The target is a putative tail fiber protein from unclassified Caudoviricetes.

Target sequence: MSVLLKNNARTTLATAISSVDTLIRVRVGHGDMFPTPTKPEEWFPVTIEDESGNIEVCRASLRNGDAISVQRGAEGSQARAFIAGAAVELRLTAGALADLKGMGGAGKLLLNITDAKLEGQ

Starting nanobody, numbered sequentially along the chain: QVQLVESGGGLVQAGGSLRLSCTASGYSIKNFPMAWYRQAPGKERELVAAINLFGGTEYADSVKGRFTISRDNTKNTVSLQMDSLKPEDTAVYYCNAKGYDFTTGEDLEFWGQGTQVTVSS

The two are predicted to dock like this:
């Protein structure tokens, strides 16, 4: 896995989504704030949060303009419905940090002092 | 050229079970969210169950705990197991695929012809 990050990626949902929708649409013209995966192993984290403070973490694998393909309910979060206007942001998540450390998303526990530096590739 | 063909409908007594099957041809369903809808006479078509690319599911409240949606990507089929059937479940059941082509930017939508389910008292 190869996580992509980009500063200041924040916008809102243009359309409501159900708990099973894997296509999200952001405000017109805001998709360019987010990375564009070009290889199957590339991804970026997406956090969706509504005004009530409900939060879901997703994994994005494709983007075409303002349309983003996501795996819902990632990193222990629950997939749920969100209305249009919910916040959509790229936030550095635990899964993104683990991927940068070179754990490859396998979830291995490396038990010595230097393991965190080896995982931080 | 995409076709969705439903089967498994019929007449069943209340409390009985049926298994609907939907087979796709001309396209692989592994990249599509799939759903079952139903329409009773004089009513609007309503979502019964949906399943996304990753196995996430959603059910109408009226069928939760009684119906189970599943997919088999190797057989290119989606199924709806319907248990504890009630007369209120009487309807034409439709298989549905709605997706988005991230290469072309095109929305895709396919429907089956429907299969009748009749639940007698």
């Amino acid at each position: 896995m190869s996580v992509l990050l980009k500063n200041n990626a924040r916008t809102t949902l243009a359309t409501a989504i159900s708990s099973v929708d894997t296509l999200i649409r952001v405000r017109v013209g805001h998709g360019d704030m987010f990375p564009t995966p070009t290889k199957p192993e590339e991804w970026f984290p997406v956090t969706i949060e509504d005004e009530s403070g409900n939060i879901e973490v997703c994994r994005a694998s494709l983007r075409n303009g303002d349309a983003i393909s996501v795996q819902r309910g990632a990193e222990g979060s629950q997939a749920r419905a969100f209305i249009a206007g919910a916040a959509v942001e790229l936030r550095l998540t635990a899964g993104a940090l683990a991927d940068l450390k070179g754990m490859g998303g396998a979830g291995k526990l490396l038990l010595n002092i230097t393991d965190a530096k080896l995982e931080g590739q | 050229q995409v076709q969705l063909v439903e089967s498994g409908g019929g007449l069943v007594q209340a409390g009985g079970s049926l298994r609907l099957s939907c087979t796709a041809s001309g396209y692989s369903i592994k990249n599509f969210p799939m759903a079952w809808y139903r329409q009773a006479p004089g009513k609007e078509r309503e979502l019964v169950a949906a399943i996304n690319l990753f196995g996430g599911t959603e059910y109408a409240d009226s069928v939760k705990g009684r119906f189970t949606i599943s997919r088999d990507n190797t057989k290119n089929t989606v199924s709806l197991q319907m248990d504890s059937l009630k007369p209120e479940d009487t309807a034409v059941y439709y298989c549905n695929a709605k997706g988005y082509d991230f290469t072309t930017g095109e929305d895709l939508e396919f429907w089956g012809q429907g299969t009748q389910v009749t639940v007698s008292s």

All structures and binding effects described here are computed rather than measured.

## Design 1: G56R and E58K

Following G56R and E58K in CDR2, the target is predicted to be bound far worse than by the starting nanobody. G56 originally grazes target V20 and E58 rests against it, but the variant has no reliable placement. Added bulk or the charge reversal could be responsible. The starting nanobody remains the working design, the base for further mutations.

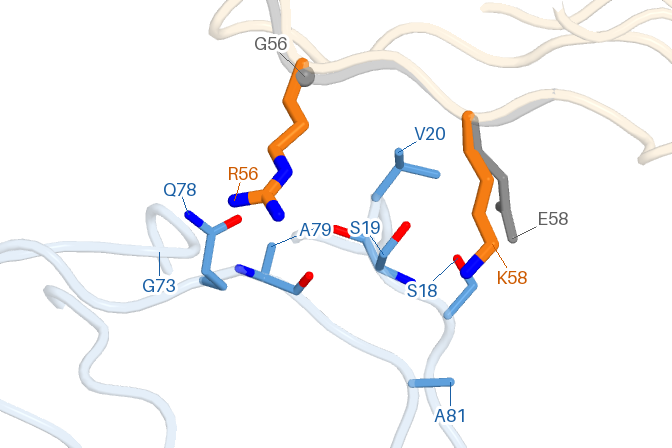
G56R and E58K overlaid on the earlier pose near target S18 and V20, with old side chains gray, new ones orange and target residues blue. Dashes in these pictures mark polar contacts in a single prediction; a bond that most other predictions lack is treated as absent in the text.

## Design 2: Y100I

Relative to the working design, Y100I in CDR3 is expected to strongly disfavor complex formation. The tyrosine lies against target L23, R25 and A67, whereas isoleucine yields no convincing complex. A shorter, branched side chain probably cannot span these strand residues as a flat ring does.

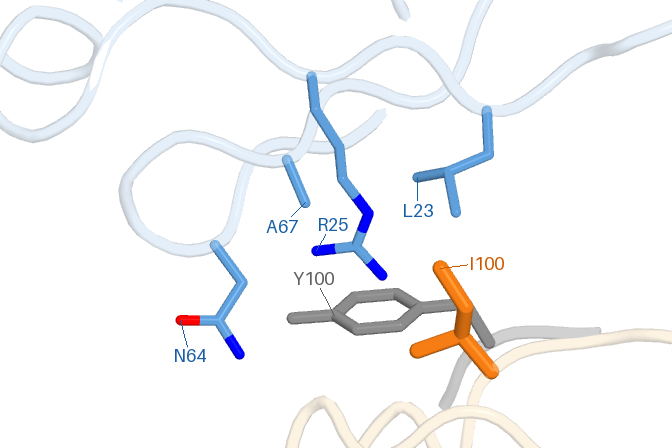
Y100I overlaid on the earlier pose beside target L23, R25 and A67.

## Design 3: G56R and Y100F

Computed affinity following G56R and Y100F turns out lower. R56 only brushes target V20 and A79, while F100 keeps the tyrosine's partners and adds target N64. The contacts show no obvious loss, though the arginine may cost backbone freedom for little return.

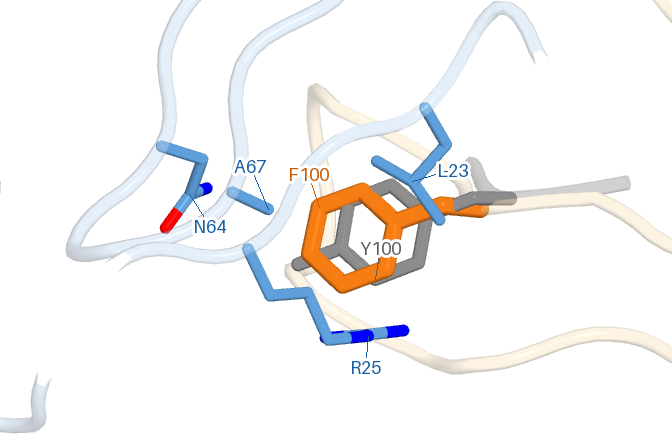
Y100F beside target L23, R25, N64 and A67.

## Design 4: A50G and F102L

The variant with A50G in CDR2 and F102L in CDR3 is predicted to engage the target much less strongly. A50 hardly meets target V20, but F102 nestles among target L23, L62, R63, A67, I68 and S69, with a backbone hydrogen bond to N64. The variant cannot be placed with confidence, and disruption of that broad contact is the likelier cause.

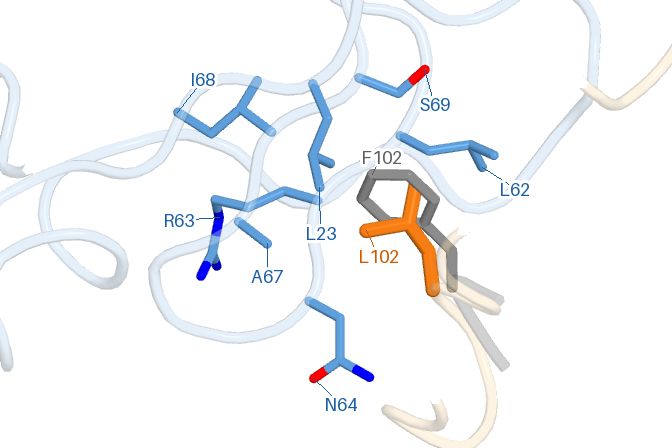
F102L among target L23, L62, R63 and I68.

## Design 5: N52Y and Y100F

Calculations indicate that N52Y with Y100F disfavors complex formation. In CDR2, N52 touches target V20 and T22 and hydrogen bonds to the V20 backbone. Y52 leans on target V20 and D21 without that bond, and F100 here loses target R25. Either loss could contribute.

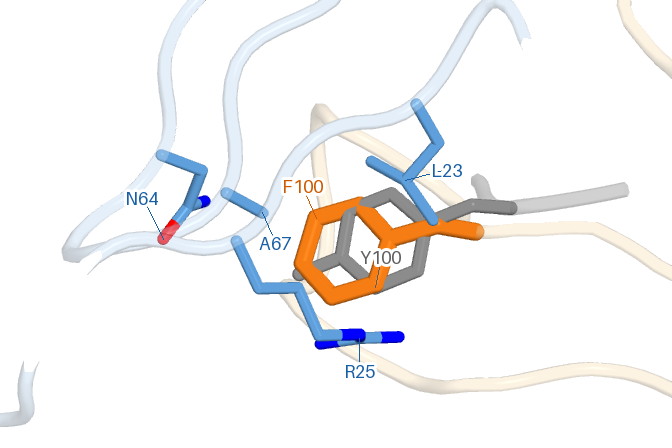
Y100F with target L23, R25, N64 and A67.

## Design 6: F102L

Next to the working design, the F102L variant is modelled as binding far worse. The ring's extensive fit against the target strands gives way to an uncertain pose, so this mutation is damaging even without A50G. Leucine is also hydrophobic, which suggests that the site selects for shape as well.

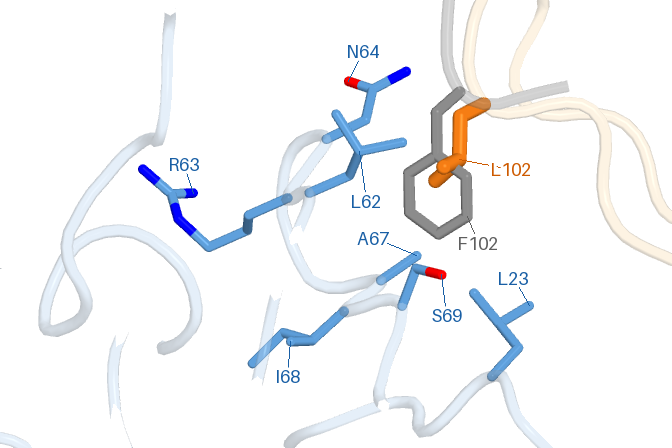
F102L beside target L23, A67, I68 and S69.

## Design 7: L53S and F54Y

Following L53S and F54Y in CDR2, the target is predicted to be bound better. Position 53 gives up a faint contact with target T22, and the ring at 54 keeps target T22 and Q71 while leaving V70. These contacts do not explain the gain, although more polar side chains may suit a partly exposed edge. Both mutations enter the working design.

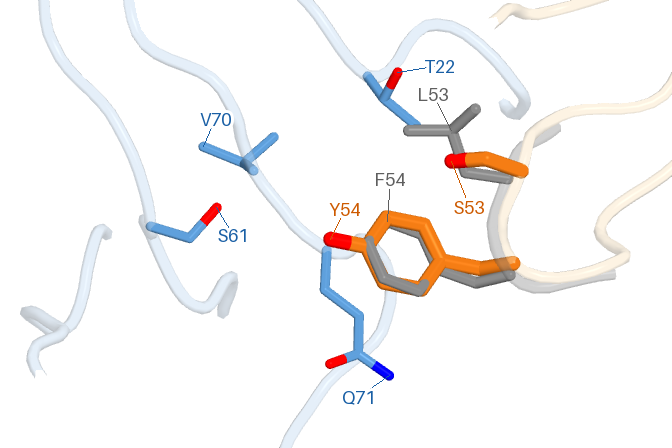
L53S and F54Y near target T22, V70 and Q71.

## Design 8: N52F and E58F

Relative to the updated working design, N52F with E58F is expected to strongly disfavor complex formation. N52 bonds to the backbone of target V20, and E58 now hydrogen bonds to target S18. Phenylalanine side chains can supply neither bond to this loop, which may be why no dependable pose emerges.

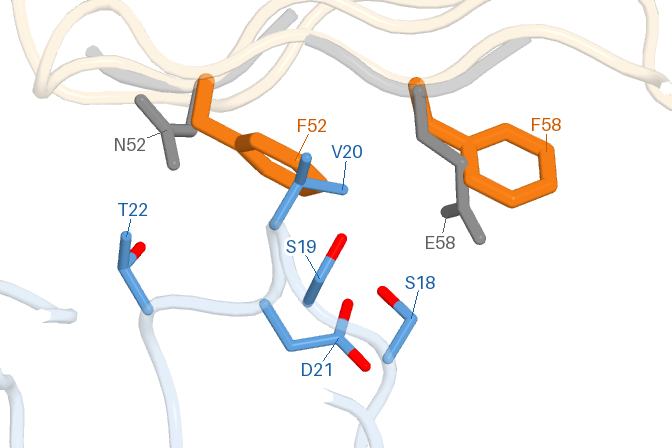
N52F and E58F overlaid on the earlier pose near target S18, V20 and T22.

## Design 9: E58H

Predicted affinity following E58H turns out much lower. Histidine preserves the contact with target V20 but loses the hydrogen bond to S18, and new packing between binder F102 and target N64 does not compensate. Glutamate's reach and hydrogen bond acceptance appear to matter more than simply covering the valine.

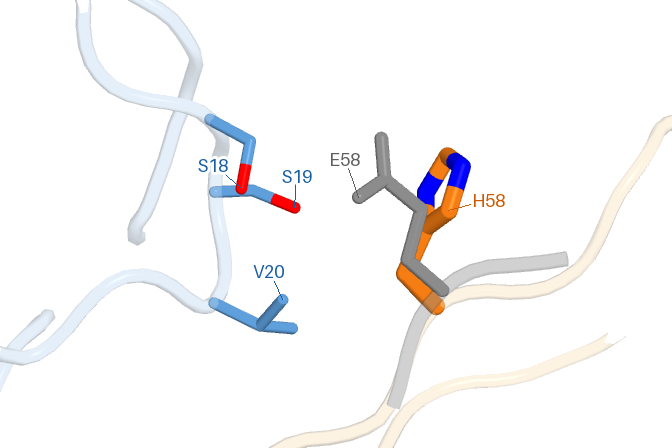
E58H beside target S18, S19 and V20.

## Design 10: F102L and T103H

The variant carrying F102L and T103H in CDR3 is computed to engage the target far less strongly. T103 only skims target N64, and the variant has no trustworthy pose in which to assess the histidine. It evidently fails to make up for removing the F102 ring.

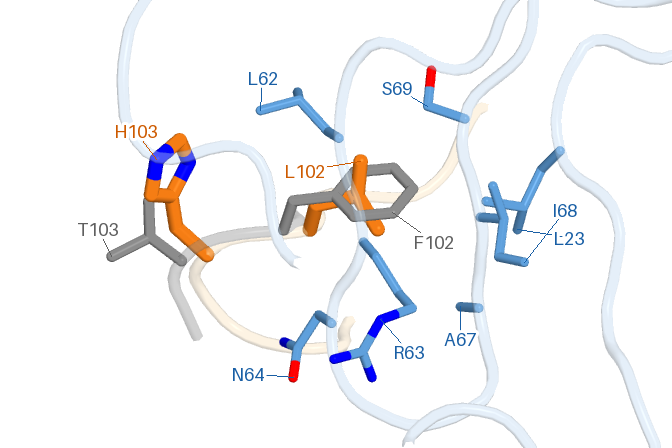
F102L and T103H near target L62, R63 and N64.

## Design 11: D101S and F102Y

Calculations indicate that D101S with F102Y heavily disfavors complex formation. D101 has no lasting target contact, F102 has many partners, and the variant's placement is unresolved. The added hydroxyl may fit poorly against the target strands, or D101 may help shape CDR3; this pair cannot separate the two.

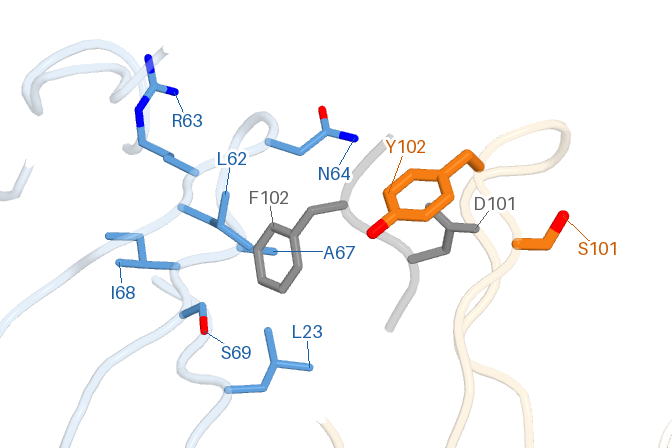
D101S and F102Y overlaid on the earlier pose near target L23, L62 and I68.

## Design 12: Y54L and F102W

Next to the working design, the variant with Y54L and F102W is predicted to bind far worse. One mutation removes the ring lying on target T22 and Q71, and the other enlarges the ring beside target L62 and I68. No credible complex results, possibly through lost packing, crowding or both.

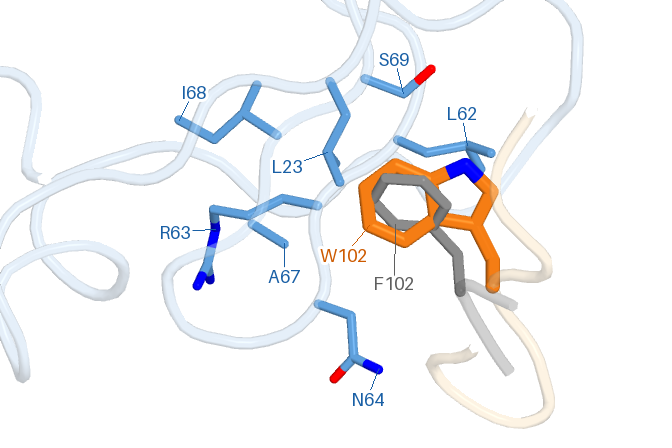
F102W among target L23, L62, R63 and I68.

## Design 13: E58P and F102Y

Following E58P and F102Y, the target is expected to be bound much more weakly. Proline cannot reproduce glutamate's bond to target S18, and tyrosine again adds a hydroxyl to a closely surrounded ring. The pose is uncertain, and neither mutation can be singled out.

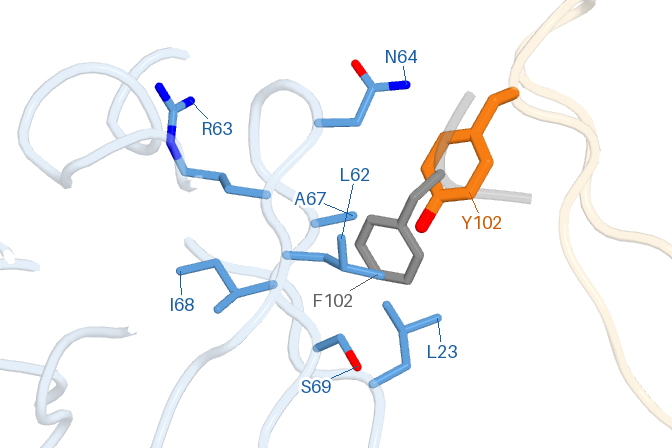
F102Y overlaid on the earlier pose beside target L62, R63 and I68.

## Design 14: P33Q

Relative to the working design, P33Q in CDR1 is predicted to favor complex formation. Proline makes no persistent target contact, whereas glutamine hydrogen bonds to target D21. Its flexible amide seems to add an attachment to the loop already held by binder N52 and E58. The mutation joins the working design.

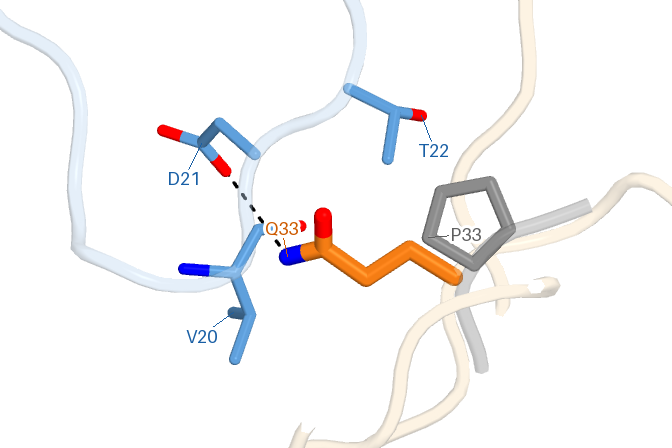
P33Q beside target V20, D21 and T22.

## Design 15: Y54S and G56P

Computed affinity following Y54S and G56P turns out far lower. Y54 covers target T22 and Q71 and G56 lightly meets V20, but the variant finds no well-defined position. Serine may be too small to replace the ring, and proline may distort the CDR2 turn.

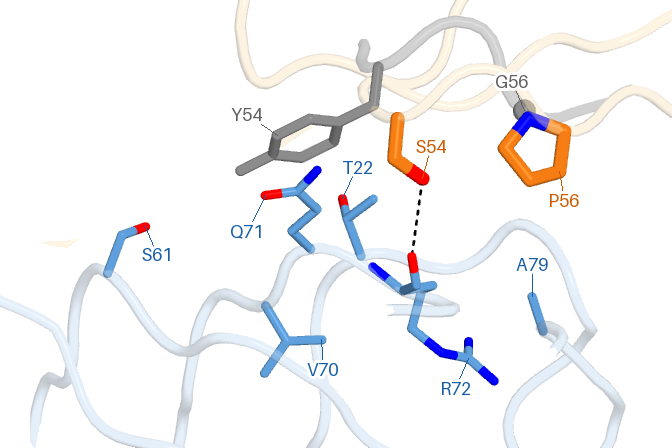
Y54S and G56P near target T22, V70 and Q71.

## Design 16: Y100L and G105K

The variant with Y100L and G105K in CDR3 is modelled as engaging the target much less strongly. Y100 now rests on target L23 and A67, and leucine retains only L23. K105 presses against target N64, which glycine merely grazes, and binder Y54 gains target V70. However, binder F102 loses target R63, A67 and I68, suggesting that the pair unseats this central ring.

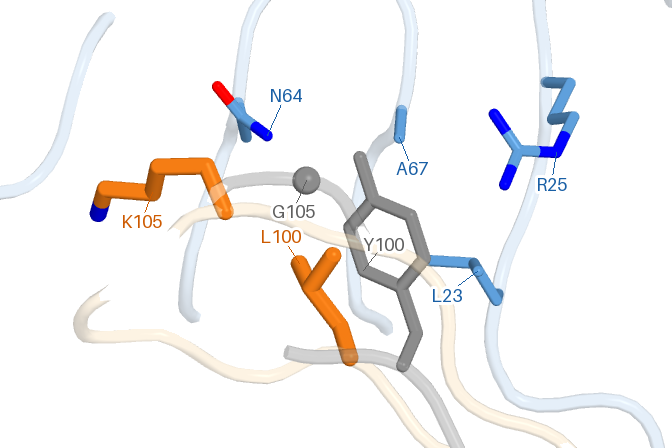
Y100L and G105K near target L23, N64 and A67.

## Design 17: Y100F

Calculations indicate that Y100F alone is roughly neutral toward complex formation. Both rings contact target L23 and A67, so the hydroxyl appears dispensable. This points toward G56R and N52Y as the liabilities in designs 3 and 5, although the background has since changed. The working design keeps Y100.

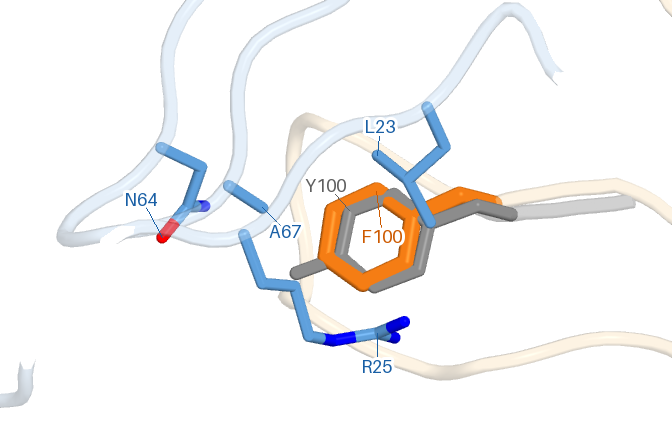
Y100F next to target L23 and A67.

## Design 18: M34L and S53K

Next to the working design, the variant with M34L in CDR1 and S53K in CDR2 is predicted to bind better. Neither residue at 34 has a stable target contact, while K53, unlike serine, just reaches target T22 and S69. So light a touch hardly explains the gain, and internal packing by L34 could also contribute. Both mutations are kept.

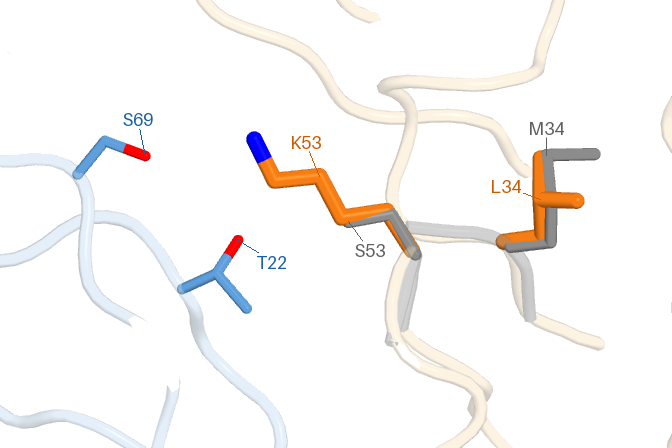
M34L and S53K with target T22 and S69.

## What the target asks of a binder

Design 18 is the best overall, combining P33Q, M34L, L53K and F54Y, and is predicted to bind far better than the starting nanobody.

Final sequence: QVQLVESGGGLVQAGGSLRLSCTASGYSIKNFQLAWYRQAPGKERELVAAINKYGGTEYADSVKGRFTISRDNTKNTVSLQMDSLKPEDTAVYYCNAKGYDFTTGEDLEFWGQGTQVTVSS

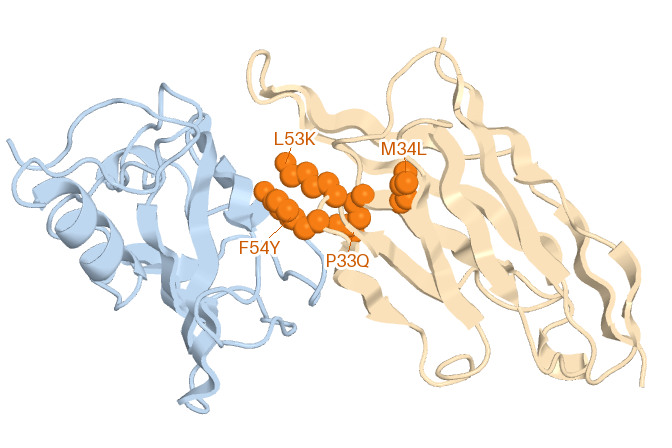
The whole final complex, with the target pale blue, the binder pale orange and side chains that differ from the start as orange spheres.

Against the target's strands, the predictions favor aromatic rings: phenylalanine at binder position 102, tyrosine or phenylalanine at 100, and a ring such as tyrosine at 54. Binder D107 adds a modelled salt bridge to target R25, although no mutation tests its value. Along the target loop from S18 to T22, they favor hydrogen bonding side chains, with binder Q33 meeting D21, N52 the V20 backbone, and E58 meeting S18. Binder L34 and K53 are supported only as a pair.

The predictions argue against aliphatic replacements at 100 or 102 and against giving up glutamate at 58. Larger rings at 102, aromatics at 52, smaller residues at 54 and replacements for G56 also fare poorly, though only alongside other mutations. The favored binder keeps its rings seated on the strands and meets the neighboring loop with well-placed polar groups.